Target, a DUF302 domain-containing protein from Gemmatimonadaceae (possibly one domain of it): MTLPSPYAVPDLLDRLSALVVARELVVFARIEFSHDATAAGLTLSPMAQLVFGHPRGGTPVLAAAPLAGLELPLRALAWTDADANVWLSYVDPAELQDRYALPDSQAAGLQIIHELCLHAVA

Starting design, a 66-residue minibinder: SPSREEVEDLERRGREYMGEDPEAYGAFQRFLRLFKRAKSPEFEEAVRQTLEELLREGEEELERRQ

The two are predicted to dock like this:
Amino acid sequence: MTLPSPYAVPDLLDRLSALVVARELVVFARIEFSHDATAAGLTLSPMAQLVFGHPRGGTPVLAAAPLAGLELPLRALAWTDADANVWLSYVDPAELQDRYALPDSQAAGLQIIHELCLHAVA
Amino acid sequence: SPSREEVEDLERRGREYMGEDPEAYGAFQRFLRLFKRAKSPEFEEAVRQTLEELLREGEEELERRQ
Repeated sequence: MTLPSPYAVPDLLDRLSALVVARELVVFARIEFSHDATAAGLTLSPMAQLVFGHPRGGTPVLAAAPLAGLELPLRALAWTDADANVWLSYVDPAELQDRYALPDSQAAGLQIIHELCLHAVA
Repeated sequence: SPSREEVEDLERRGREYMGEDPEAYGAFQRFLRLFKRAKSPEFEEAVRQTLEELLREGEEELERRQ
């Protein structure tokens, strides 16, 4: 899933982080790819990732399907393309469900990323 | 680049469905400006889809109030 953004990468993730917190979810990490690149003397167009979720929903999934921990908690990538367009991308929850054979009850909790990302770019 | 006619149609529909909702209309106007300045066909199409979704939500909200 990939959405266009009118916001720059830092502002986009600030908006997403606020929405995550407003839904009483947890922000576990913010990974500053382009800032880390600059610190290493390299150049990368603005890019950062937000890692979020909640252990109440996430723990049963991981207990039943440990390999899902390679792609959970939920993540969204804010990134800049070669034309300076900004995008917000995330793995479709339906793909996560299929890949890790998650039952519908566990997969339903992952659907929130659609709403969170749509509102973050709005 | 999108045609003048497409942009004018989107502007009219946005005002009709969301003109009395400052937050929704503000979001729509930000995406409309982005649409006019889209730098690639892939980005332009993605912004078009976002505009149509905002219009659909605006129309649904307007119908709920009436």

The site on the target comprised a strand and loop from Leu3 to Tyr7, a turn and strand from Asp83 to Trp87, and Leu118, Val121 and Ala122 at the chain's end. The binder faced it with its second and third helices and the loop between them. Nothing here was made or assayed, and all structures and outcomes are predictions.

## Design 1

R30E+F43I ranked far lower than the starting design. Binder Arg30, in helix 2, had hydrogen-bonded to target Tyr7 and the Ala122 backbone, while Phe43, in helix 3, had packed against target Pro4, Asn85 and Trp87. Glutamate cannot donate those bonds and isoleucine has no ring. The variant had no reliable pose, so its contacts were unknown.

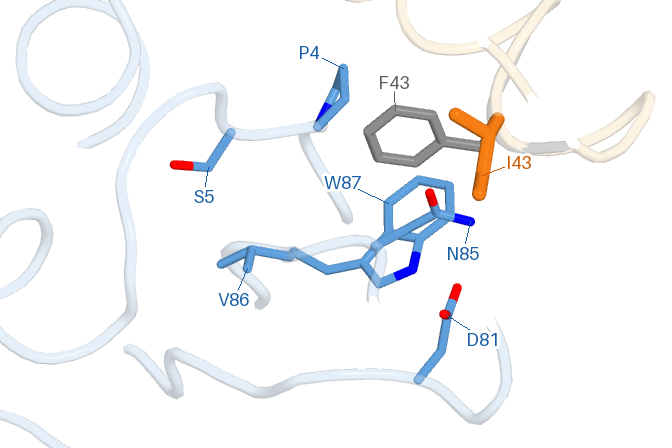
F43I laid onto the earlier pose near target Pro4, Asn85 and Trp87, with the old side chain gray, the new one orange and target residues blue. Each close-up shows one of several predicted models, with close polar atoms joined by dashes; the text follows the consensus of the predictions, so the two can differ.

## Design 2

L34N+F43Y gave a large predicted loss, with an uncertain binding mode. Binder Leu34, in helix 2, had rested on target Pro6. Both replacements brought polar groups to largely nonpolar contacts, where burying them may have been costly.

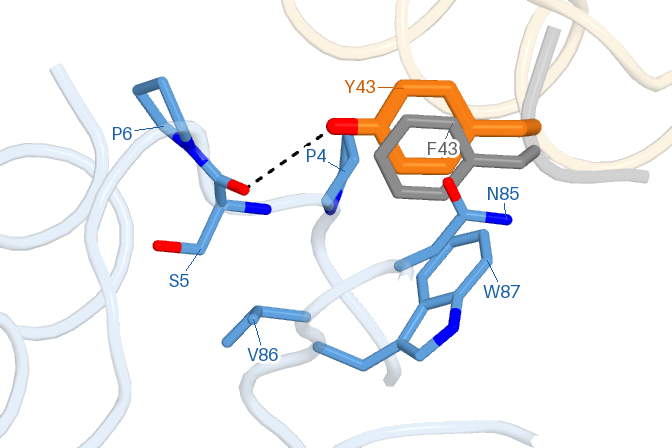
F43Y beside target Pro4, Pro6, Asn85 and Trp87.

## Design 3

R30E+E42D underperformed badly in silico and could not be placed with confidence. Binder Glu42, in helix 3, had only grazed target Trp87, making Arg30 the likelier source of the loss. A negative charge might have suited the target's nearby Arg15, but evidently did not rescue the pair.

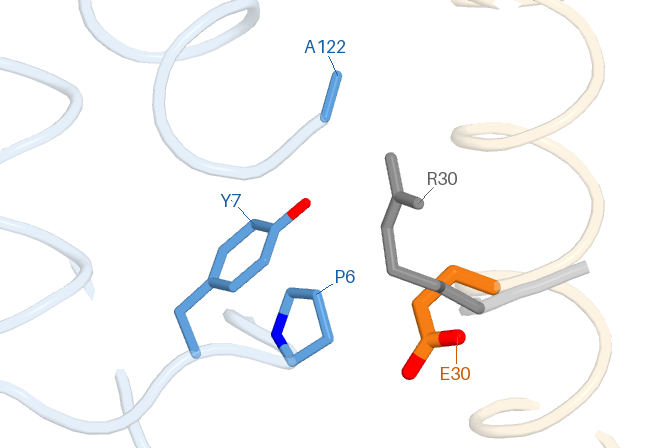
R30E with target Pro6, Tyr7 and Ala122.

## Design 4

A27V+F43I was far inferior by the score, and its pose was unresolved. Binder Ala27, in helix 2, had sat against target Ala122. Branched valine may have crowded that spot, or the loss of the Phe43 ring may have been enough.

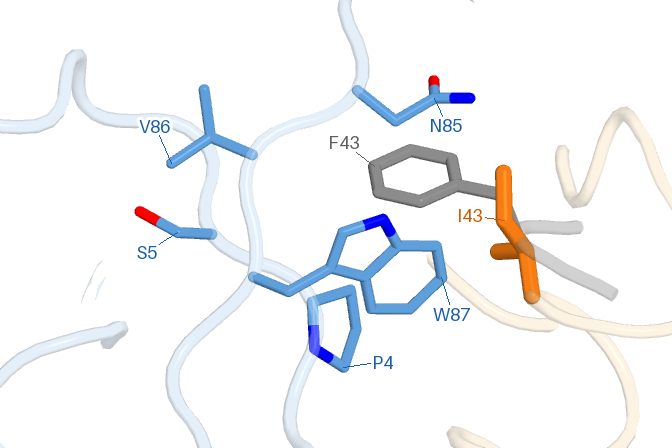
F43I near target Pro4, Asn85 and Trp87.

## Design 5

E42I+F43K ranked much lower, with no dependable complex. Lysine put a flexible, charged chain where the binder's ring had met target Pro4 and Trp87. That mismatch probably outweighed anything isoleucine offered at the edge of the site.

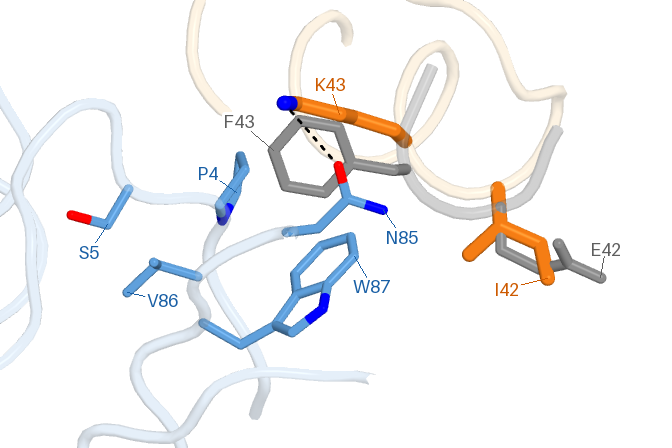
F43K and E42I beside target Pro4, Asn85 and Trp87.

## Design 6

F31Y+F43T brought a steep predicted loss and an uncertain pose. Binder Phe31, in helix 2, had lain against target Pro4, Pro6 and Val121. Tyrosine added a hydroxyl at this nonpolar patch, while threonine was probably too small to cover the surface under Phe43.

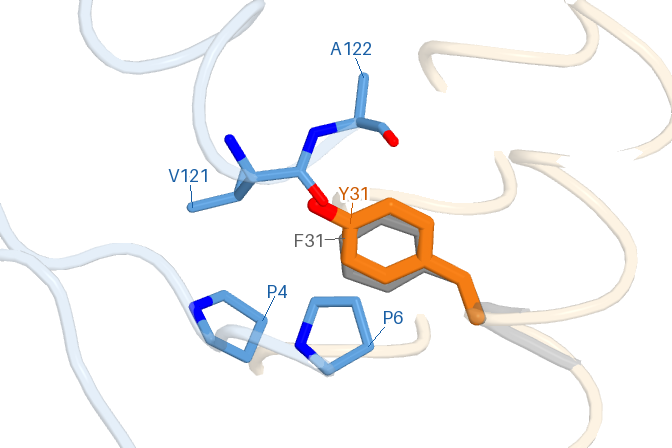
F31Y laid onto the earlier pose near target Pro4, Pro6 and Val121.

## Design 7

R30F+E42V underperformed by a wide margin in silico. Phenylalanine could in principle stack with target Tyr7, but could not supply the hydrogen bonds of binder Arg30. No trustworthy pose emerged to show what the ring or the valine did.

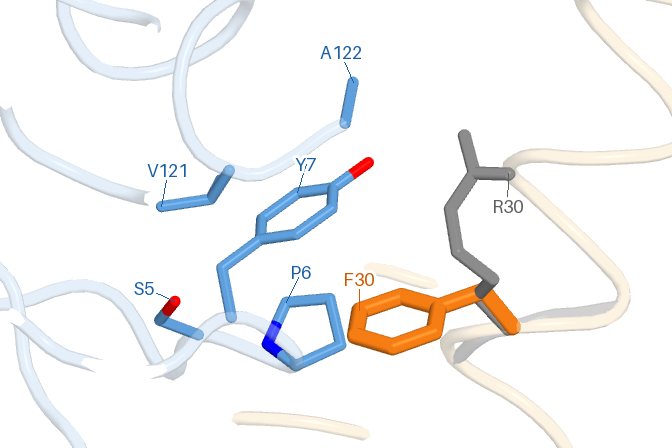
R30F superposed on the earlier pose beside target Pro6, Tyr7 and Ala122.

## Design 8

By the score, R30P+F31W was greatly inferior, and its placement was unreliable. Proline removed the arginine's hydrogen-bonding groups and may have distorted binder helix 2. Tryptophan may also have been too bulky for the space between target Pro4, Pro6 and Val121.

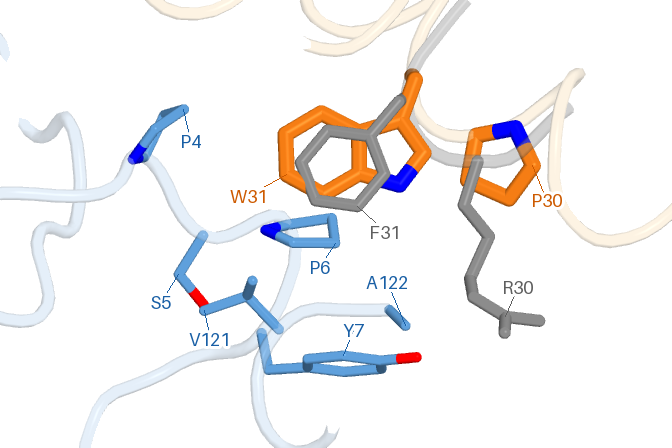
F31W and R30P with target Pro4, Pro6, Tyr7 and Val121.

## Design 9

A46L+E53D ranked far lower, without a settled pose. In binder helix 3, Ala46 had fitted against target Pro4 and Trp87, and Glu53 against Leu118. Leucine may have overfilled the first contact, and the shorter aspartate may have fallen short of the second.

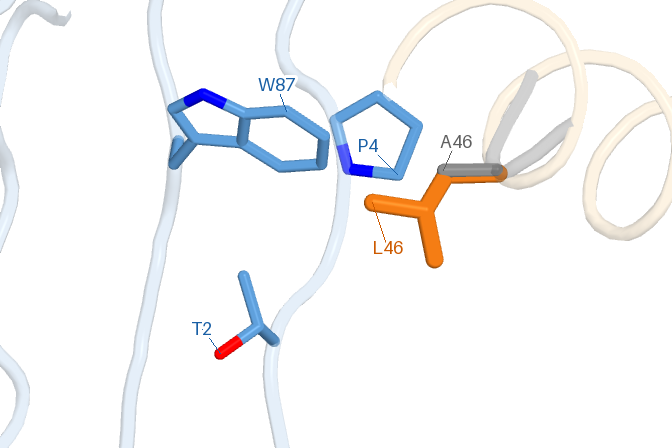
A46L laid onto the earlier pose near target Thr2, Pro4 and Trp87.

## Design 10

A large predicted loss followed R30P+E42D, and the complex was again uncertain. The binder kept Phe31 this time, so tryptophan was not needed for a proline variant to fare poorly. Losing Arg30's bonds to target Tyr7 and Ala122 remained a plausible cause, alongside helix strain.

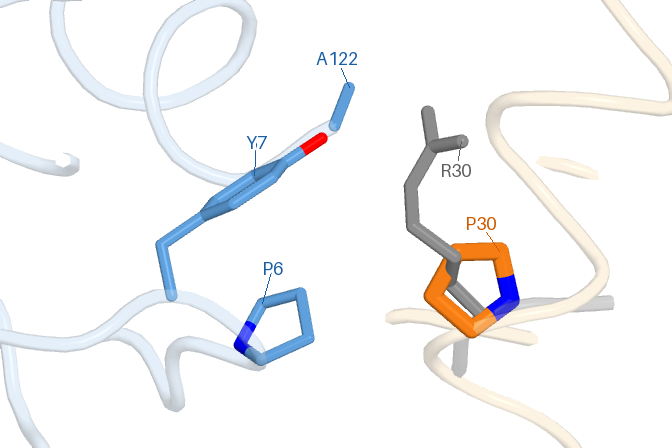
R30P superposed on the earlier pose beside target Pro6, Tyr7 and Ala122.

## Design 11

S40K+F43H underperformed heavily in silico and lacked a credible pose. Ser40, in the binder's loop, had brushed target Asp83 and Asn85. Lysine might have paired with the aspartate, but histidine, smaller and more polar than phenylalanine, probably packed less well on target Pro4 and Trp87.

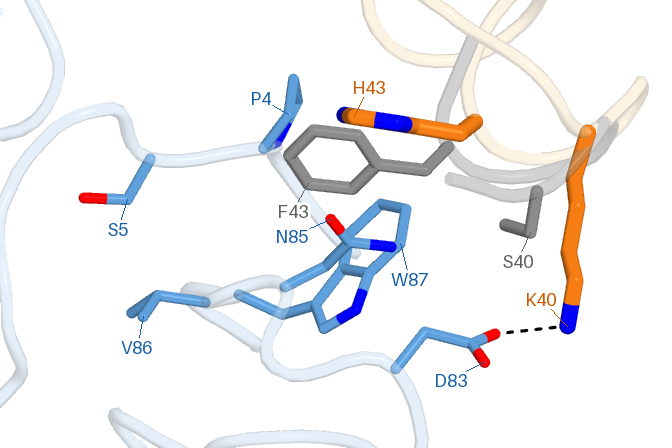
F43H and S40K near target Pro4, Asp83, Asn85 and Trp87.

## Design 12

R30E+F43H was much inferior by the score, with no clear binding mode. It altered both the binder's polar link to target Tyr7 and its packing on Trp87. Each replacement had appeared in other losing pairs, so their effects could not be separated.

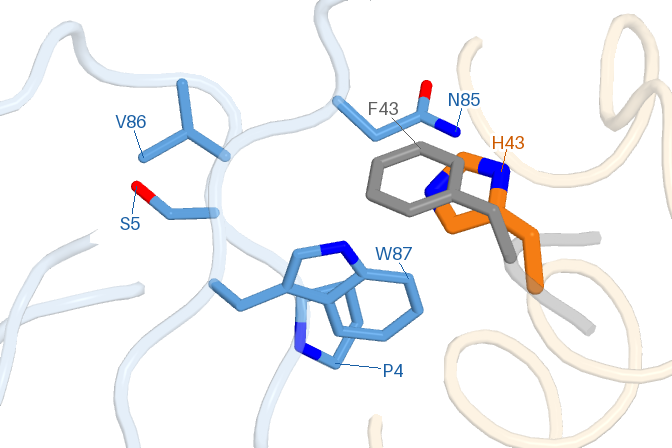
F43H beside target Pro4, Asn85 and Trp87.

## Design 13

V47M+E57V ranked far lower and could not be positioned reliably. In binder helix 3, Val47 had packed on target Pro4, while Glu57 had only skimmed Leu118. Methionine may have been too long for an already snug contact, and valine is less favorable in a helix than glutamate.

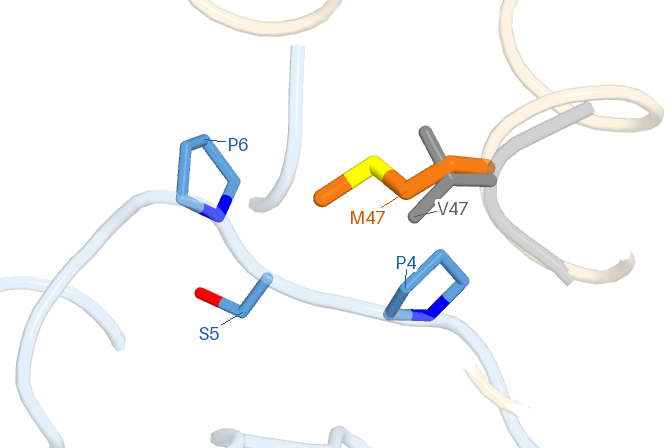
V47M with target Pro4, Ser5 and Pro6.

## Design 14

F43L+E57A produced a severe predicted loss and a doubtful pose. Leucine kept binder position 43 hydrophobic, and alanine changed only a marginal contact with target Leu118. This suggested that the size and flat shape of Phe43 mattered too. The starting design was still the running best.

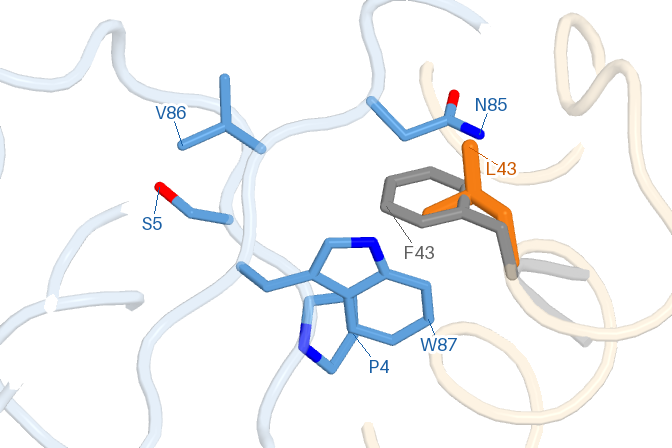
F43L laid onto the earlier pose near target Pro4, Asn85 and Trp87.

## Design 15

K39R+E53Y outperformed the starting design in silico and became the running best. In the binder's loop, Lys39 had made only glancing contact with target Asp83, Ala84 and Asn85, whereas Arg39 packed against Asp83. Its broad, positive head group may have suited this acidic turn. Tyr53 touched target Leu118 more lightly than Glu53 had, so the contacts pointed toward the arginine, though neither replacement was tried alone.

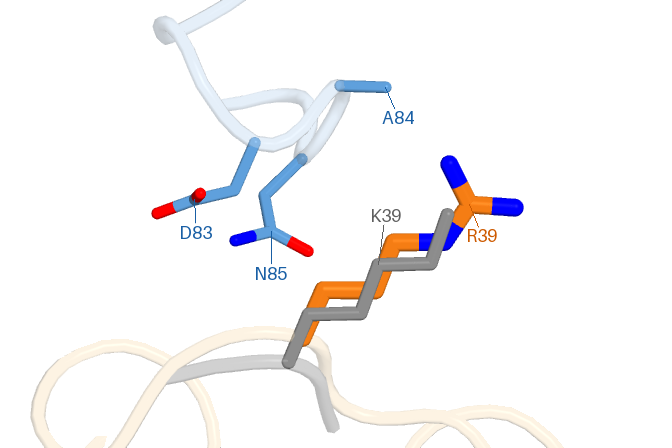
K39R beside target Asp83, Ala84 and Asn85.

## Design 16

R37N+T50M, added to design 15, ranked higher than the running best and was kept. In binder helix 3, Thr50 had scarcely reached target Pro4, but the longer, nonpolar Met50 packed on both Pro4 and Leu118, plausibly filling a gap between them. Binder Ser40 also gained a hydrogen bond to target Asn85. Position 37, in helix 2, had no persistent target contact before or after, so the contacts did not explain any part it played.

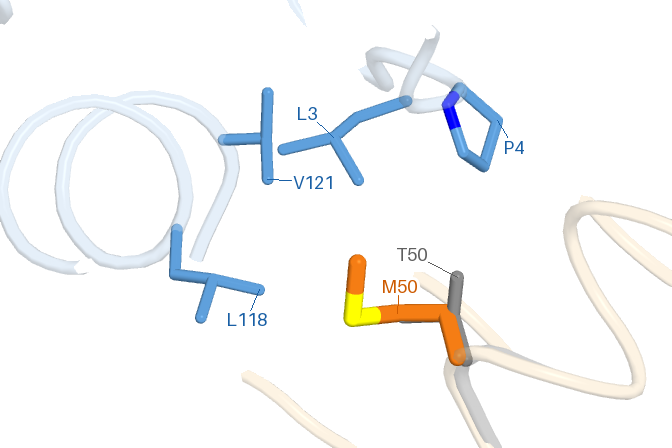
T50M with target Leu3, Pro4, Leu118 and Val121.

## What the predictions favor

Design 16 was the best overall, carrying R37N+K39R+T50M+E53Y. It ranked far higher than the start and had a confidently modelled interface.

Final sequence: SPSREEVEDLERRGREYMGEDPEAYGAFQRFLRLFKNARSPEFEEAVRQMLEYLLREGEEELERRQ

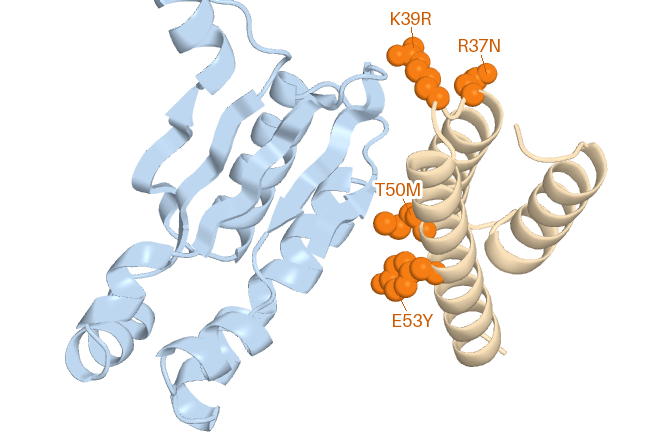
The whole final complex, with the target pale blue, the binder pale orange and side chains that differ from the start as orange spheres.

The predictions favored a nonpolar core around target Pro4 and Pro6. Binder Phe31 and Phe43 supplied flat rings, Leu34 and Val47 aliphatic packing, and Ala46 and Ala27 small side chains against target Trp87 and Ala122, respectively. A long, flexible hydrophobe at binder position 50 extended this core to target Leu118, on which Tyr53 also packed in the final model.

Around the core, the predictions favored hydrogen bonds. Binder Arg30 bonded to target Tyr7 and the Ala122 backbone. In the final model, binder Arg39 lay against target Asp83 and bonded to the Ala84 backbone, while Ser40 bonded to Asn85.

Replacing binder Arg30 or Phe43 looked most worth avoiding, since every such variant suffered a large predicted loss. Extra bulk at positions 27, 31, 46 and 47, or polarity at 34, was also disfavored, on thinner evidence. All replacements came in pairs, so these preferences are inferences, but both predicted gains left the core intact and built up a contact that had been slight.